# Substitutions in a minibinder against a FlbD family protein

The target is a flagellar FlbD family protein from Enterobacteriaceae.

Target sequence: MKAIIKLSKRATIEKQGKYGWESESIYEPIFINVDRIETFYFAGLTLIKLASGDRVEVRETPEEIIALLEGEVAA

Starting binder sequence: EESAAEELVEEKGGSSASFRAFLRFVRYLARRSRERARRFAESQAEAWSEMGGEEYEEVARLMMREAERVIRES

Here is the predicted structure of the unmutated complex.
């Protein structure tokens, strides 16, 4: 059975700000198959390495990610 | 980043919420495939040992020891 969870992926956008050009972090939905997770660790955000080699930064903590997974399974 | 690793060592006054999350995920994977759970645990522990220093090697060994216990019990 696939377990797919919805997390909040950090993305950086550049926009014209009040003080000139600025970078801003936004959070976009991303759906992750938990079977593709190779590693994760917390360093301000949760850094997930996927089987593809991609690395994503998500707002949810490792504890929150597992809680989502266990809640999905229980439901 | 190296500061995050040192903070984790200092913040683990007895048990770490991140370490608990690691073991919970190992258990989740092991219910589906013990081999998949072991691969995850190995990847995670290797990431810790690559940070260097004796503290991270100790954490990596603890991670694998506890992961194997959880896998065995699953």
């Amino acid at each position: 059975m696939k377990a797919i969870i919805k997390l909040s992926k950090r993305a950086t956008i550049e926009k014209q700000g009040k003080y000139g050009w600025e970078s801003e972090s936004i959070y976009e939905p991303i759906f992750i198959n938990v079977d593709r997770i190779e590693t994760f660790y917390f360093a301000g955000l949760t850094l997930i390495k996927l089987a593809s080699g991609d690395r994503v930064e998500v707002r949810e903590t490792p504890e929150e990610i597992i809680a989502l997974l266990e809640g999905e399974v229980a439901a | 980043e190296e500061s995050a690793a040192e903070e984790l060592v200092e913040e683990k006054g007895g048990s770490s919420a991140s370490f608990r999350a690691f073991l919970r995920f190992v258990r989740y994977l092991a219910r589906r495939s013990r081999e998949r759970a072991r691969r995850f645990a190995e990847s995670q522990a290797e990431a810790w040992s690559e940070m260097g220093g004796e503290e991270y090697e100790e954490v990596a060994r603890l991670m694998m020891r506890e992961a194997e216990r959880v896998i065995r019990e699953s």

All structures and binding changes here are computed by a model, not measured.

## Step 1: Ser18 to Asn, Arg36 to Lys, Gln44 to Glu

In the starting binder, the first parent, Ser18 hydrogen-bonds through its backbone to target Glu63. Binder Arg36 salt-bridges target Asp35 and bonds to the backbone of target Asp35 and Ile37, while Gln44 meets target Thr39 and Phe40.

Introducing these substitutions lowers predicted affinity. Asn18 reaches target Tyr41 and Phe42, and Glu44 preserves the old contacts. Lys36 keeps the salt bridge but loses the backbone bonds, which may need arginine's branched set of donors.

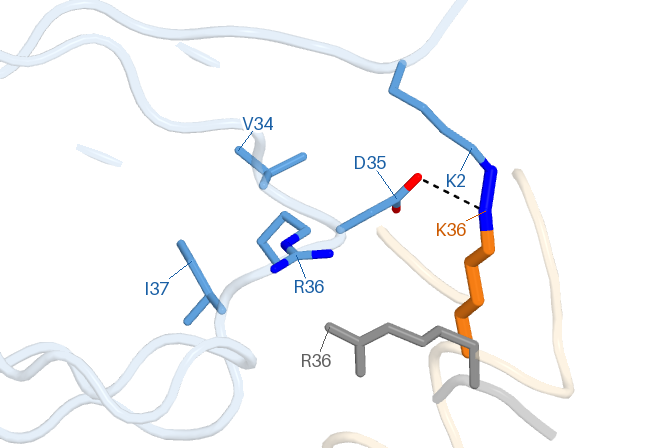
Arg36 to Lys near target Asp35 and Ile37, with the old side chain gray, the new one orange and target residues blue. The close-ups each come from a single predicted structure, whose polar contacts are dashed; the text follows the consensus of the predictions, so the two can differ.

## Step 2: Phe25 to Trp, Tyr28 to Asp, Ser43 to Val

Binder Phe25 sits in a hydrophobic patch formed by target Val34, Ile37, Phe40, Ile66 and Leu69. Binder Tyr28 covers target Val34 and Leu69, and Ser43 grazes target Glu38 and Thr39.

When these substitutions enter the parent, modelled binding declines sharply. No reliable pose emerges. Tryptophan may crowd the patch, and aspartate would put charge against nonpolar surface.

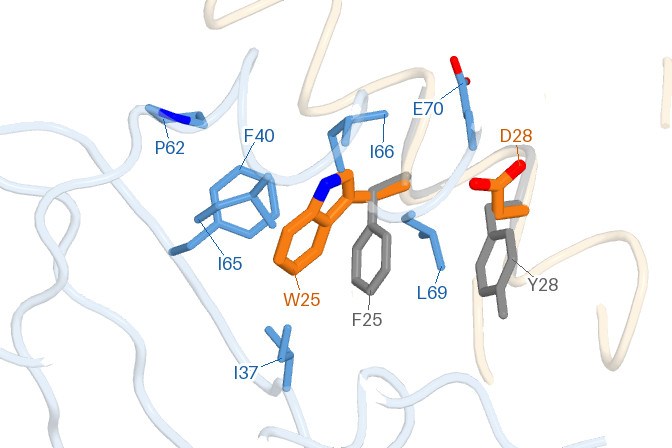
Phe25 to Trp and Tyr28 to Asp, overlaid on the parent's pose, near target Phe40, Ile66 and Leu69.

## Step 3: Phe25 to Leu, Arg36 to Gly, Phe40 to Trp

Binder Phe25 fills the patch, Arg36 holds target Asp35 and Ile37, and binder Phe40 lies against target Glu38 and Phe40.

The predicted effect is strongly detrimental. The model cannot place the variant with confidence, perhaps because both aromatic contacts are reshaped while the arginine's bonds are removed.

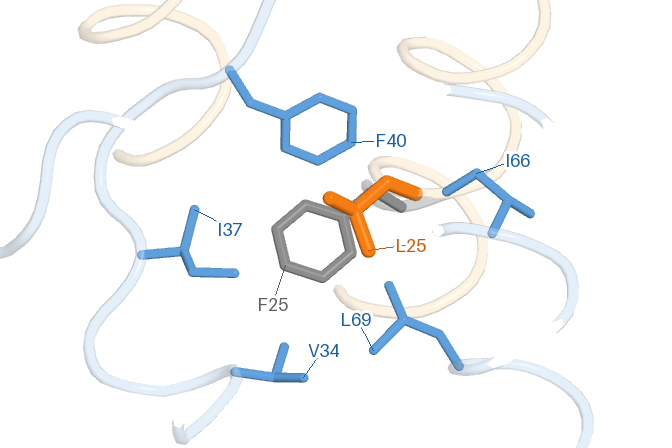
Phe25 to Leu among target Val34, Ile37, Phe40, Ile66 and Leu69.

## Step 4: Phe22 to Tyr, Ala47 to Leu, Trp48 to Tyr

Binder Phe22 only brushes target Phe40, while binder Ala47 and Trp48 have no lasting target contact.

What follows is an enhancement of predicted binding, and this variant becomes the parent. Leu47 rests on target Thr39 and Tyr41, Tyr48 also meets target Tyr41, and Tyr22 stays marginal. Extra packing around the target tyrosine probably helps, though no substitution is tested alone.

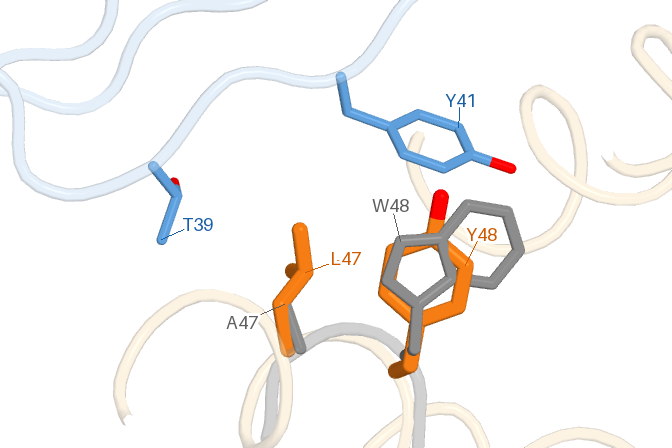
Ala47 to Leu and Trp48 to Tyr beside target Thr39 and Tyr41.

## Step 5: Leu8 to Thr, Phe40 to Tyr, Met51 to Ile

Binder Leu8 makes no stable target contact, binder Phe40 touches target Glu38 and Phe40, and Met51 leans on target Tyr41.

The computed outcome is a decline. Tyr40 keeps the same partners, but binder Ile51 and Tyr48 no longer engage target Tyr41. Among several shifted contacts, uncovering that ring is a plausible cost.

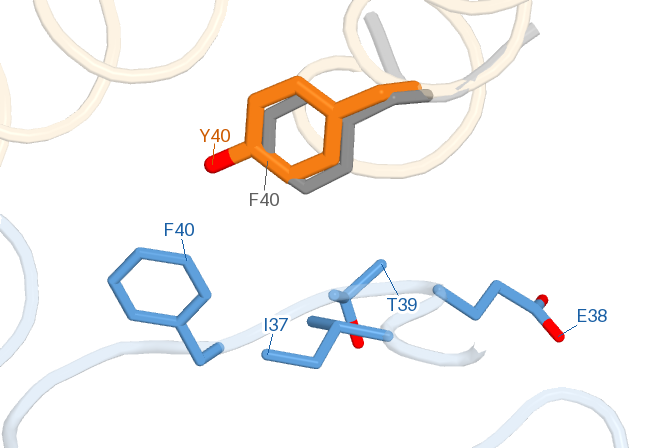
Binder Phe40 to Tyr beside target Glu38 and Phe40.

## Step 6: Ala67 to Gly

Binder Ala67, in the fourth helix, has no persistent contact with the target.

Versus the parent, the glycine variant is predicted to be the stronger binder, and it is carried forward. Gly67 gains no contact, so the interface does not explain the result.

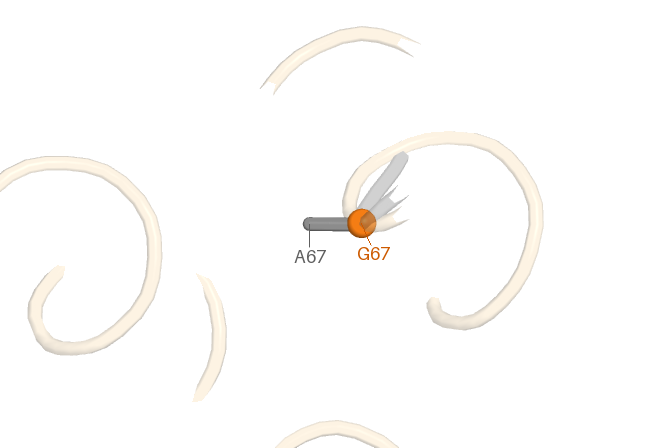
Binder Ala67 to Gly, with no target residue near enough to draw.

## Step 7: Ala17 to Ser, Phe25 to Gln, Arg36 to Asn

Binder Ala17 touches target Glu63, Phe25 occupies the hydrophobic patch, and Arg36 bonds to target Asp35 and Ile37.

Introducing this set greatly lowers predicted affinity and leaves the pose uncertain. A polar glutamine probably suits the patch poorly, and asparagine lacks arginine's reach and charge.

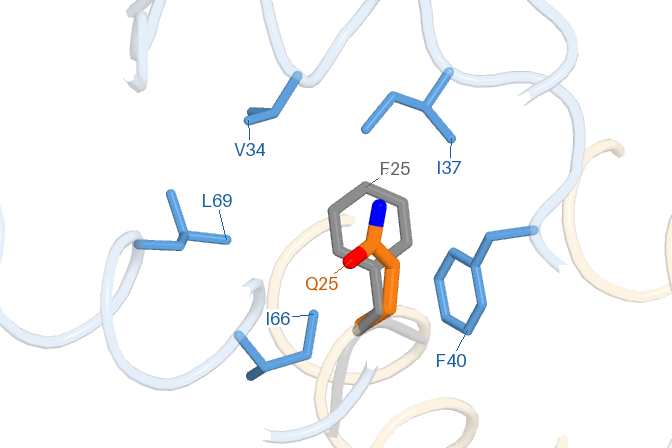
Phe25 to Gln, overlaid on the parent's pose, near target Val34, Phe40 and Leu69.

## Step 8: Gln44 to Phe, Met51 to Trp, Tyr56 to Phe

Binder Gln44 rests on target Thr39 and hydrogen-bonds to the backbone of target Phe40. Binder Met51 contacts target Tyr41, which Tyr56 just grazes.

With these substitutions in the parent, modelled binding falls steeply. No dependable complex is found. Phenylalanine cannot make glutamine's side-chain hydrogen bond, and the bulkier rings may not fit.

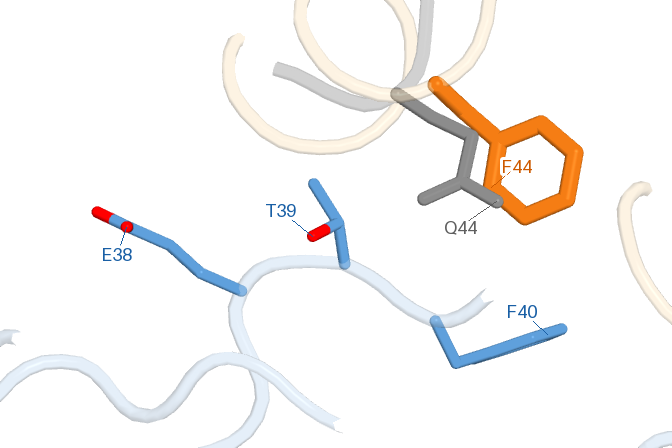
Gln44 to Phe beside target Glu38, Thr39 and Phe40.

## Step 9: Arg20 to Leu, Ala21 to Asn, Gln44 to Met

Binder Arg20 salt-bridges target Glu63, Ala21 sits against target Pro62 and Glu63, and Gln44 bonds to the backbone of target Phe40.

The effect on computed binding is detrimental. Asn21 gains a hydrogen bond to target Glu63, but Leu20 loses the salt bridge and Met44 packs without the backbone bond. The losses probably outweigh the gain.

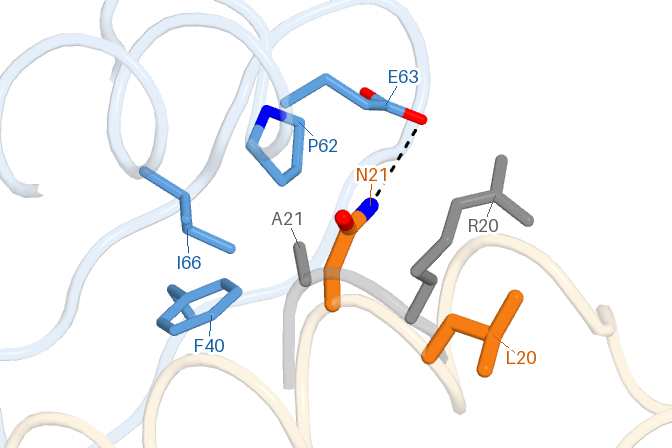
Ala21 to Asn and Arg20 to Leu near target Pro62, Glu63 and Ile66.

## Step 10: Ser18 to Thr

In the parent, binder Ser18 lightly touches target Phe42 and Pro62.

The change to threonine has no net predicted effect, and the parent stays. Thr18 meets target Phe40 and Pro62, but this added packing seems to count for little.

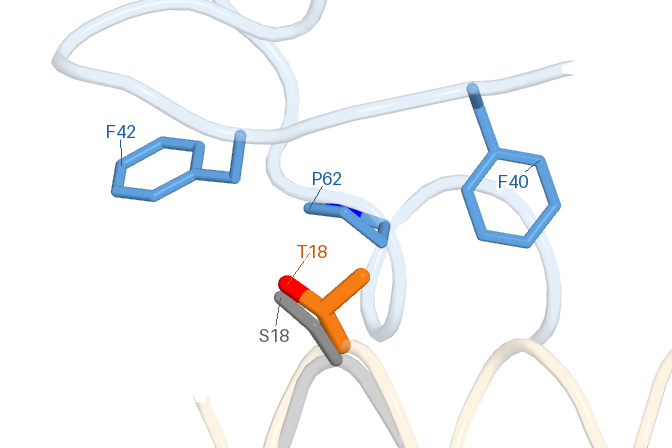
Ser18 to Thr near target Phe40, Phe42 and Pro62.

## Step 11: Ala17 to Ser

Binder Ala17 lies against target Glu63.

The modelled outcome is essentially no change, and serine is not adopted. Ser17 keeps the contact, suggesting that either small side chain fits.

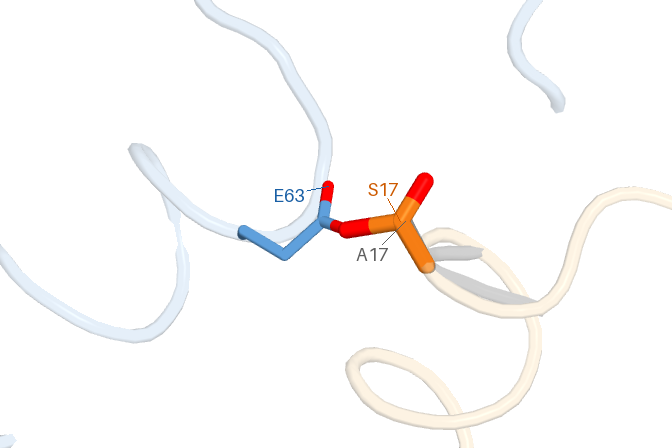
Ala17 to Ser beside target Glu63.

## Step 12: Phe25 to Ile, Tyr28 to Leu, Arg36 to Gln

Binder Phe25 spans the patch, Tyr28 covers target Val34 and Leu69, and Arg36 engages target Asp35 and Ile37.

Versus the parent, this variant is expected to bind far more weakly. Ile25 reaches only target Val34 and Phe40, Leu28 touches target Leu69 and Val73, and Gln36 retains just the backbone bond to target Asp35. Thinner coverage of the patch and the lost salt bridge are both likely contributors.

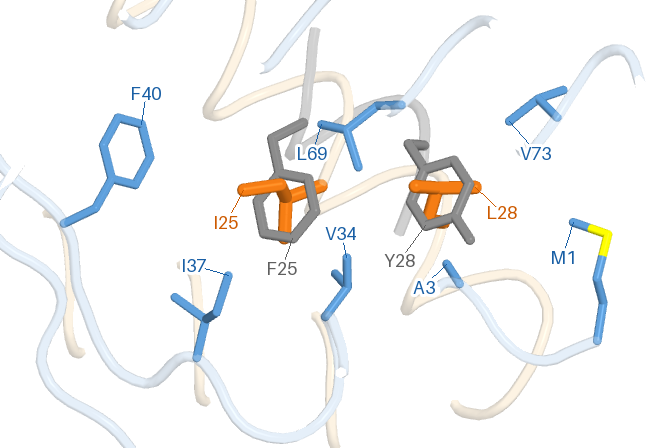
Phe25 to Ile and Tyr28 to Leu near target Val34, Phe40, Leu69 and Val73.

## Step 13: Glu35 to Ala, Glu50 to Ser, Tyr56 to Lys

Binder Glu35 and Glu50 lack consistent target contacts, and Tyr56 skims target Tyr41.

Introducing these substitutions raises predicted affinity, making this the new parent. Contacts stay much the same and do not account for the gain. A less negative binder might better suit this acidic face of the target.

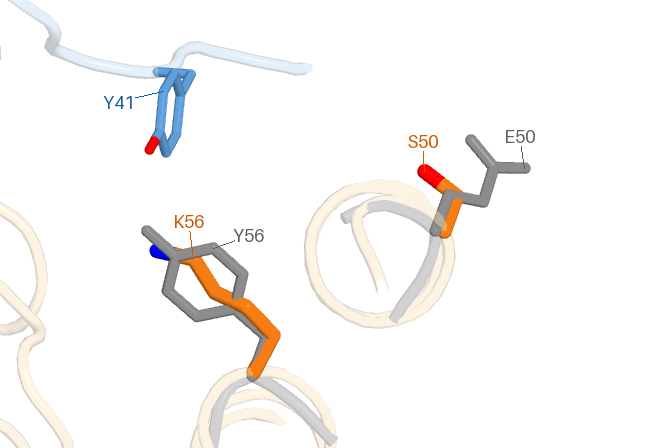
Tyr56 to Lys and Glu50 to Ser with target Tyr41.

## Step 14: Arg20 to Leu, Arg24 to Leu, Phe40 to Asn

Binder Arg20 and Arg24 salt-bridge target Glu63 and Glu70, respectively, while binder Phe40 rests on target Glu38 and Phe40.

When the parent takes these substitutions, computed binding drops markedly, with no trustworthy pose. Leucines cannot form the salt bridges, and asparagine probably cannot replace the ring's packing.

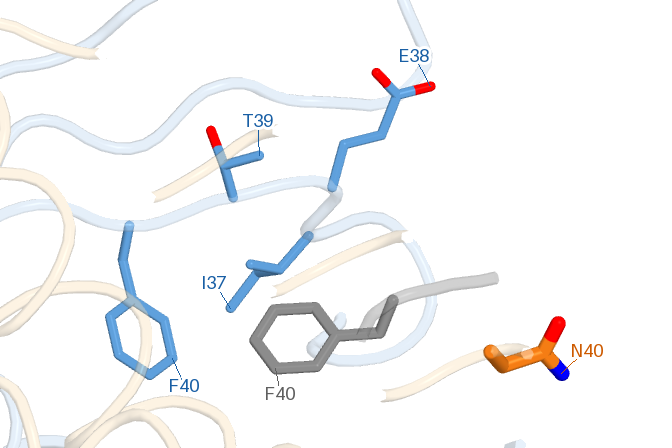
Binder Phe40 to Asn, overlaid on the parent's pose, near target Glu38 and Phe40.

## Step 15: Ser18 to Thr

In the current parent, binder Ser18 still only brushes target Phe42 and Pro62.

The predicted effect of threonine is neutral, so serine stays. Thr18 again reaches target Phe40 and Pro62, which suggests that added contact alone need not help.

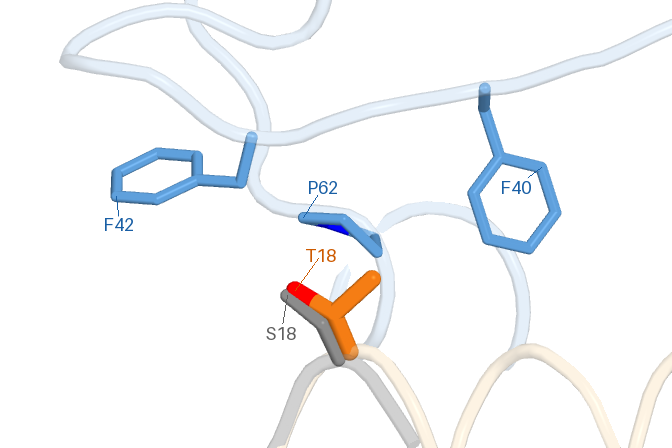
Ser18 to Thr beside target Phe40, Phe42 and Pro62.

## Step 16: Ser18 to Ile, Tyr22 to Met, Phe40 to Lys

Binder Ser18 grazes target Phe42 and Pro62, and Tyr22 grazes target Phe40. Binder Phe40 presses against target Glu38 and Phe40.

What follows is severe impairment of modelled binding, and placement is unreliable. Lysine could in principle pair with target Glu38, but is probably a poor substitute for a flat nonpolar ring.

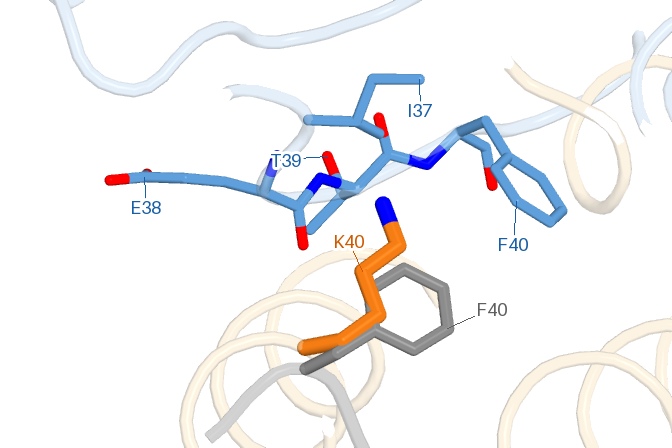
Binder Phe40 to Lys, overlaid on the parent's pose, near target Glu38 and Phe40.

## Step 17: Arg24 to Met, Arg36 to Ala, Ser43 to Thr

Binder Arg24 lies on target Ile66 and pairs with target Glu70. Binder Arg36 holds target Asp35 and Ile37, and Ser43 skims target Glu38 and Thr39.

The predicted outcome is a large decline. Met24 keeps packing and Thr43 meets target Thr39, but Ala36 loses contact. The salt bridges to target Asp35, Glu63 and Glu70 all disappear, which likely explains the drop.

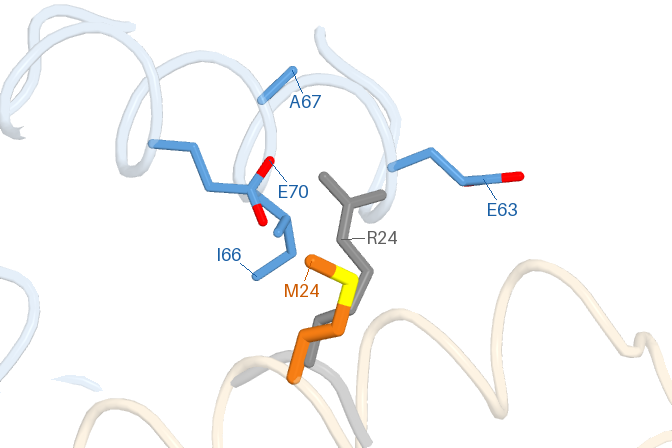
Arg24 to Met near target Ile66 and Glu70.

## Step 18: Arg20 to Ile, Phe25 to Trp, Phe40 to Lys

Binder Arg20 pairs with target Glu63, Phe25 fills the patch, and binder Phe40 contacts target Glu38 and Phe40.

Versus the parent, this variant is predicted to be a much weaker binder. Its pose is unresolved, plausibly because a salt bridge and both phenylalanine contacts are disturbed together.

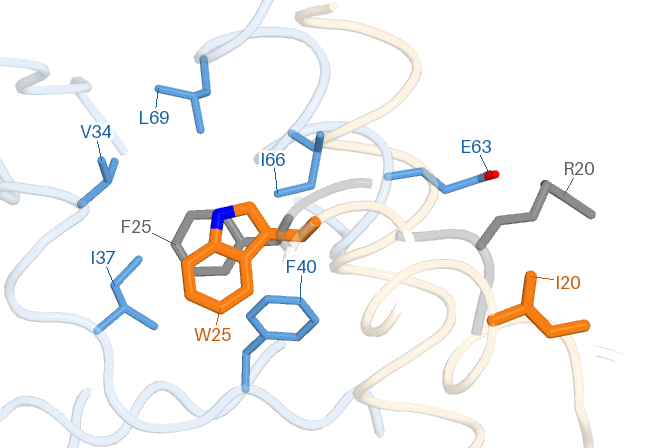
Phe25 to Trp and Arg20 to Ile, overlaid on the parent's pose, near target Phe40, Glu63 and Ile66.

## Step 19: Ser43 to Ala

Binder Ser43 makes only glancing contact with target Glu38 and Thr39.

Introducing alanine keeps predicted affinity about level, and the parent is retained. Ala43 is just as peripheral, so the hydroxyl appears dispensable.

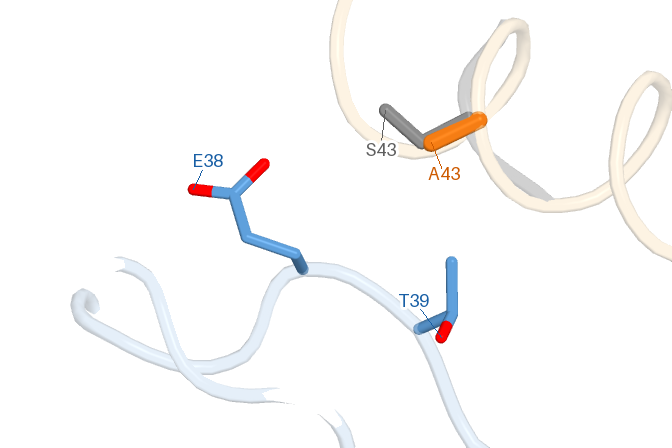
Ser43 to Ala beside target Glu38 and Thr39.

## The resulting design

The best design is the parent from step 13, predicted to bind far better than the start and with a confidently modelled interface. It carries Phe22 to Tyr, Glu35 to Ala, Ala47 to Leu, Trp48 to Tyr, Glu50 to Ser, Tyr56 to Lys and Ala67 to Gly.

Final binder sequence: EESAAEELVEEKGGSSASFRAYLRFVRYLARRSRARARRFAESQAELYSSMGGEEKEEVARLMMREGERVIRES

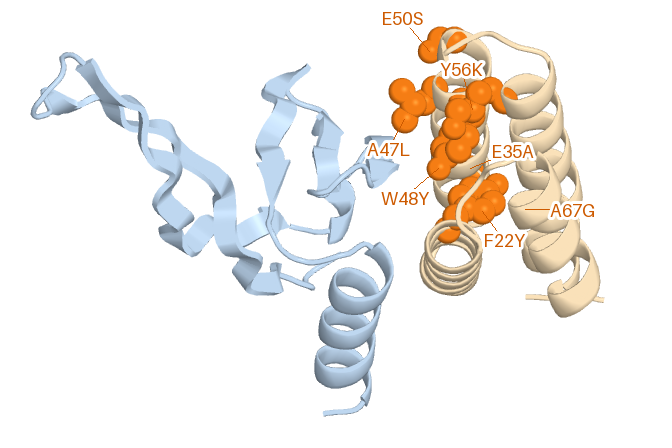
The whole final complex, with the target pale blue, the binder pale orange and side chains that differ from the start as orange spheres.

## What this target wants from a binder

The predictions favor an aromatic center, with binder Phe25 and Tyr28 on the hydrophobic patch around target Val34 and Leu69, and binder Phe40 against target Glu38 and Phe40. Around it, they favor binder arginines 20, 24 and 36 paired with target Glu63, Glu70 and Asp35, respectively, and hydrogen bonds from binder Arg36 and Gln44 to the target backbone. Nonpolar and aromatic side chains at binder Leu47, Tyr48 and Met51 extend the interface over target Tyr41.

Conservative swaps at binder positions 17, 18 and 43 are tolerated. The predictions disfavor combinations that resize the central rings or make them polar, remove the salt bridges or backbone bonds, or uncover target Tyr41. Every such loss comes from several substitutions at once, so each position's share remains an inference.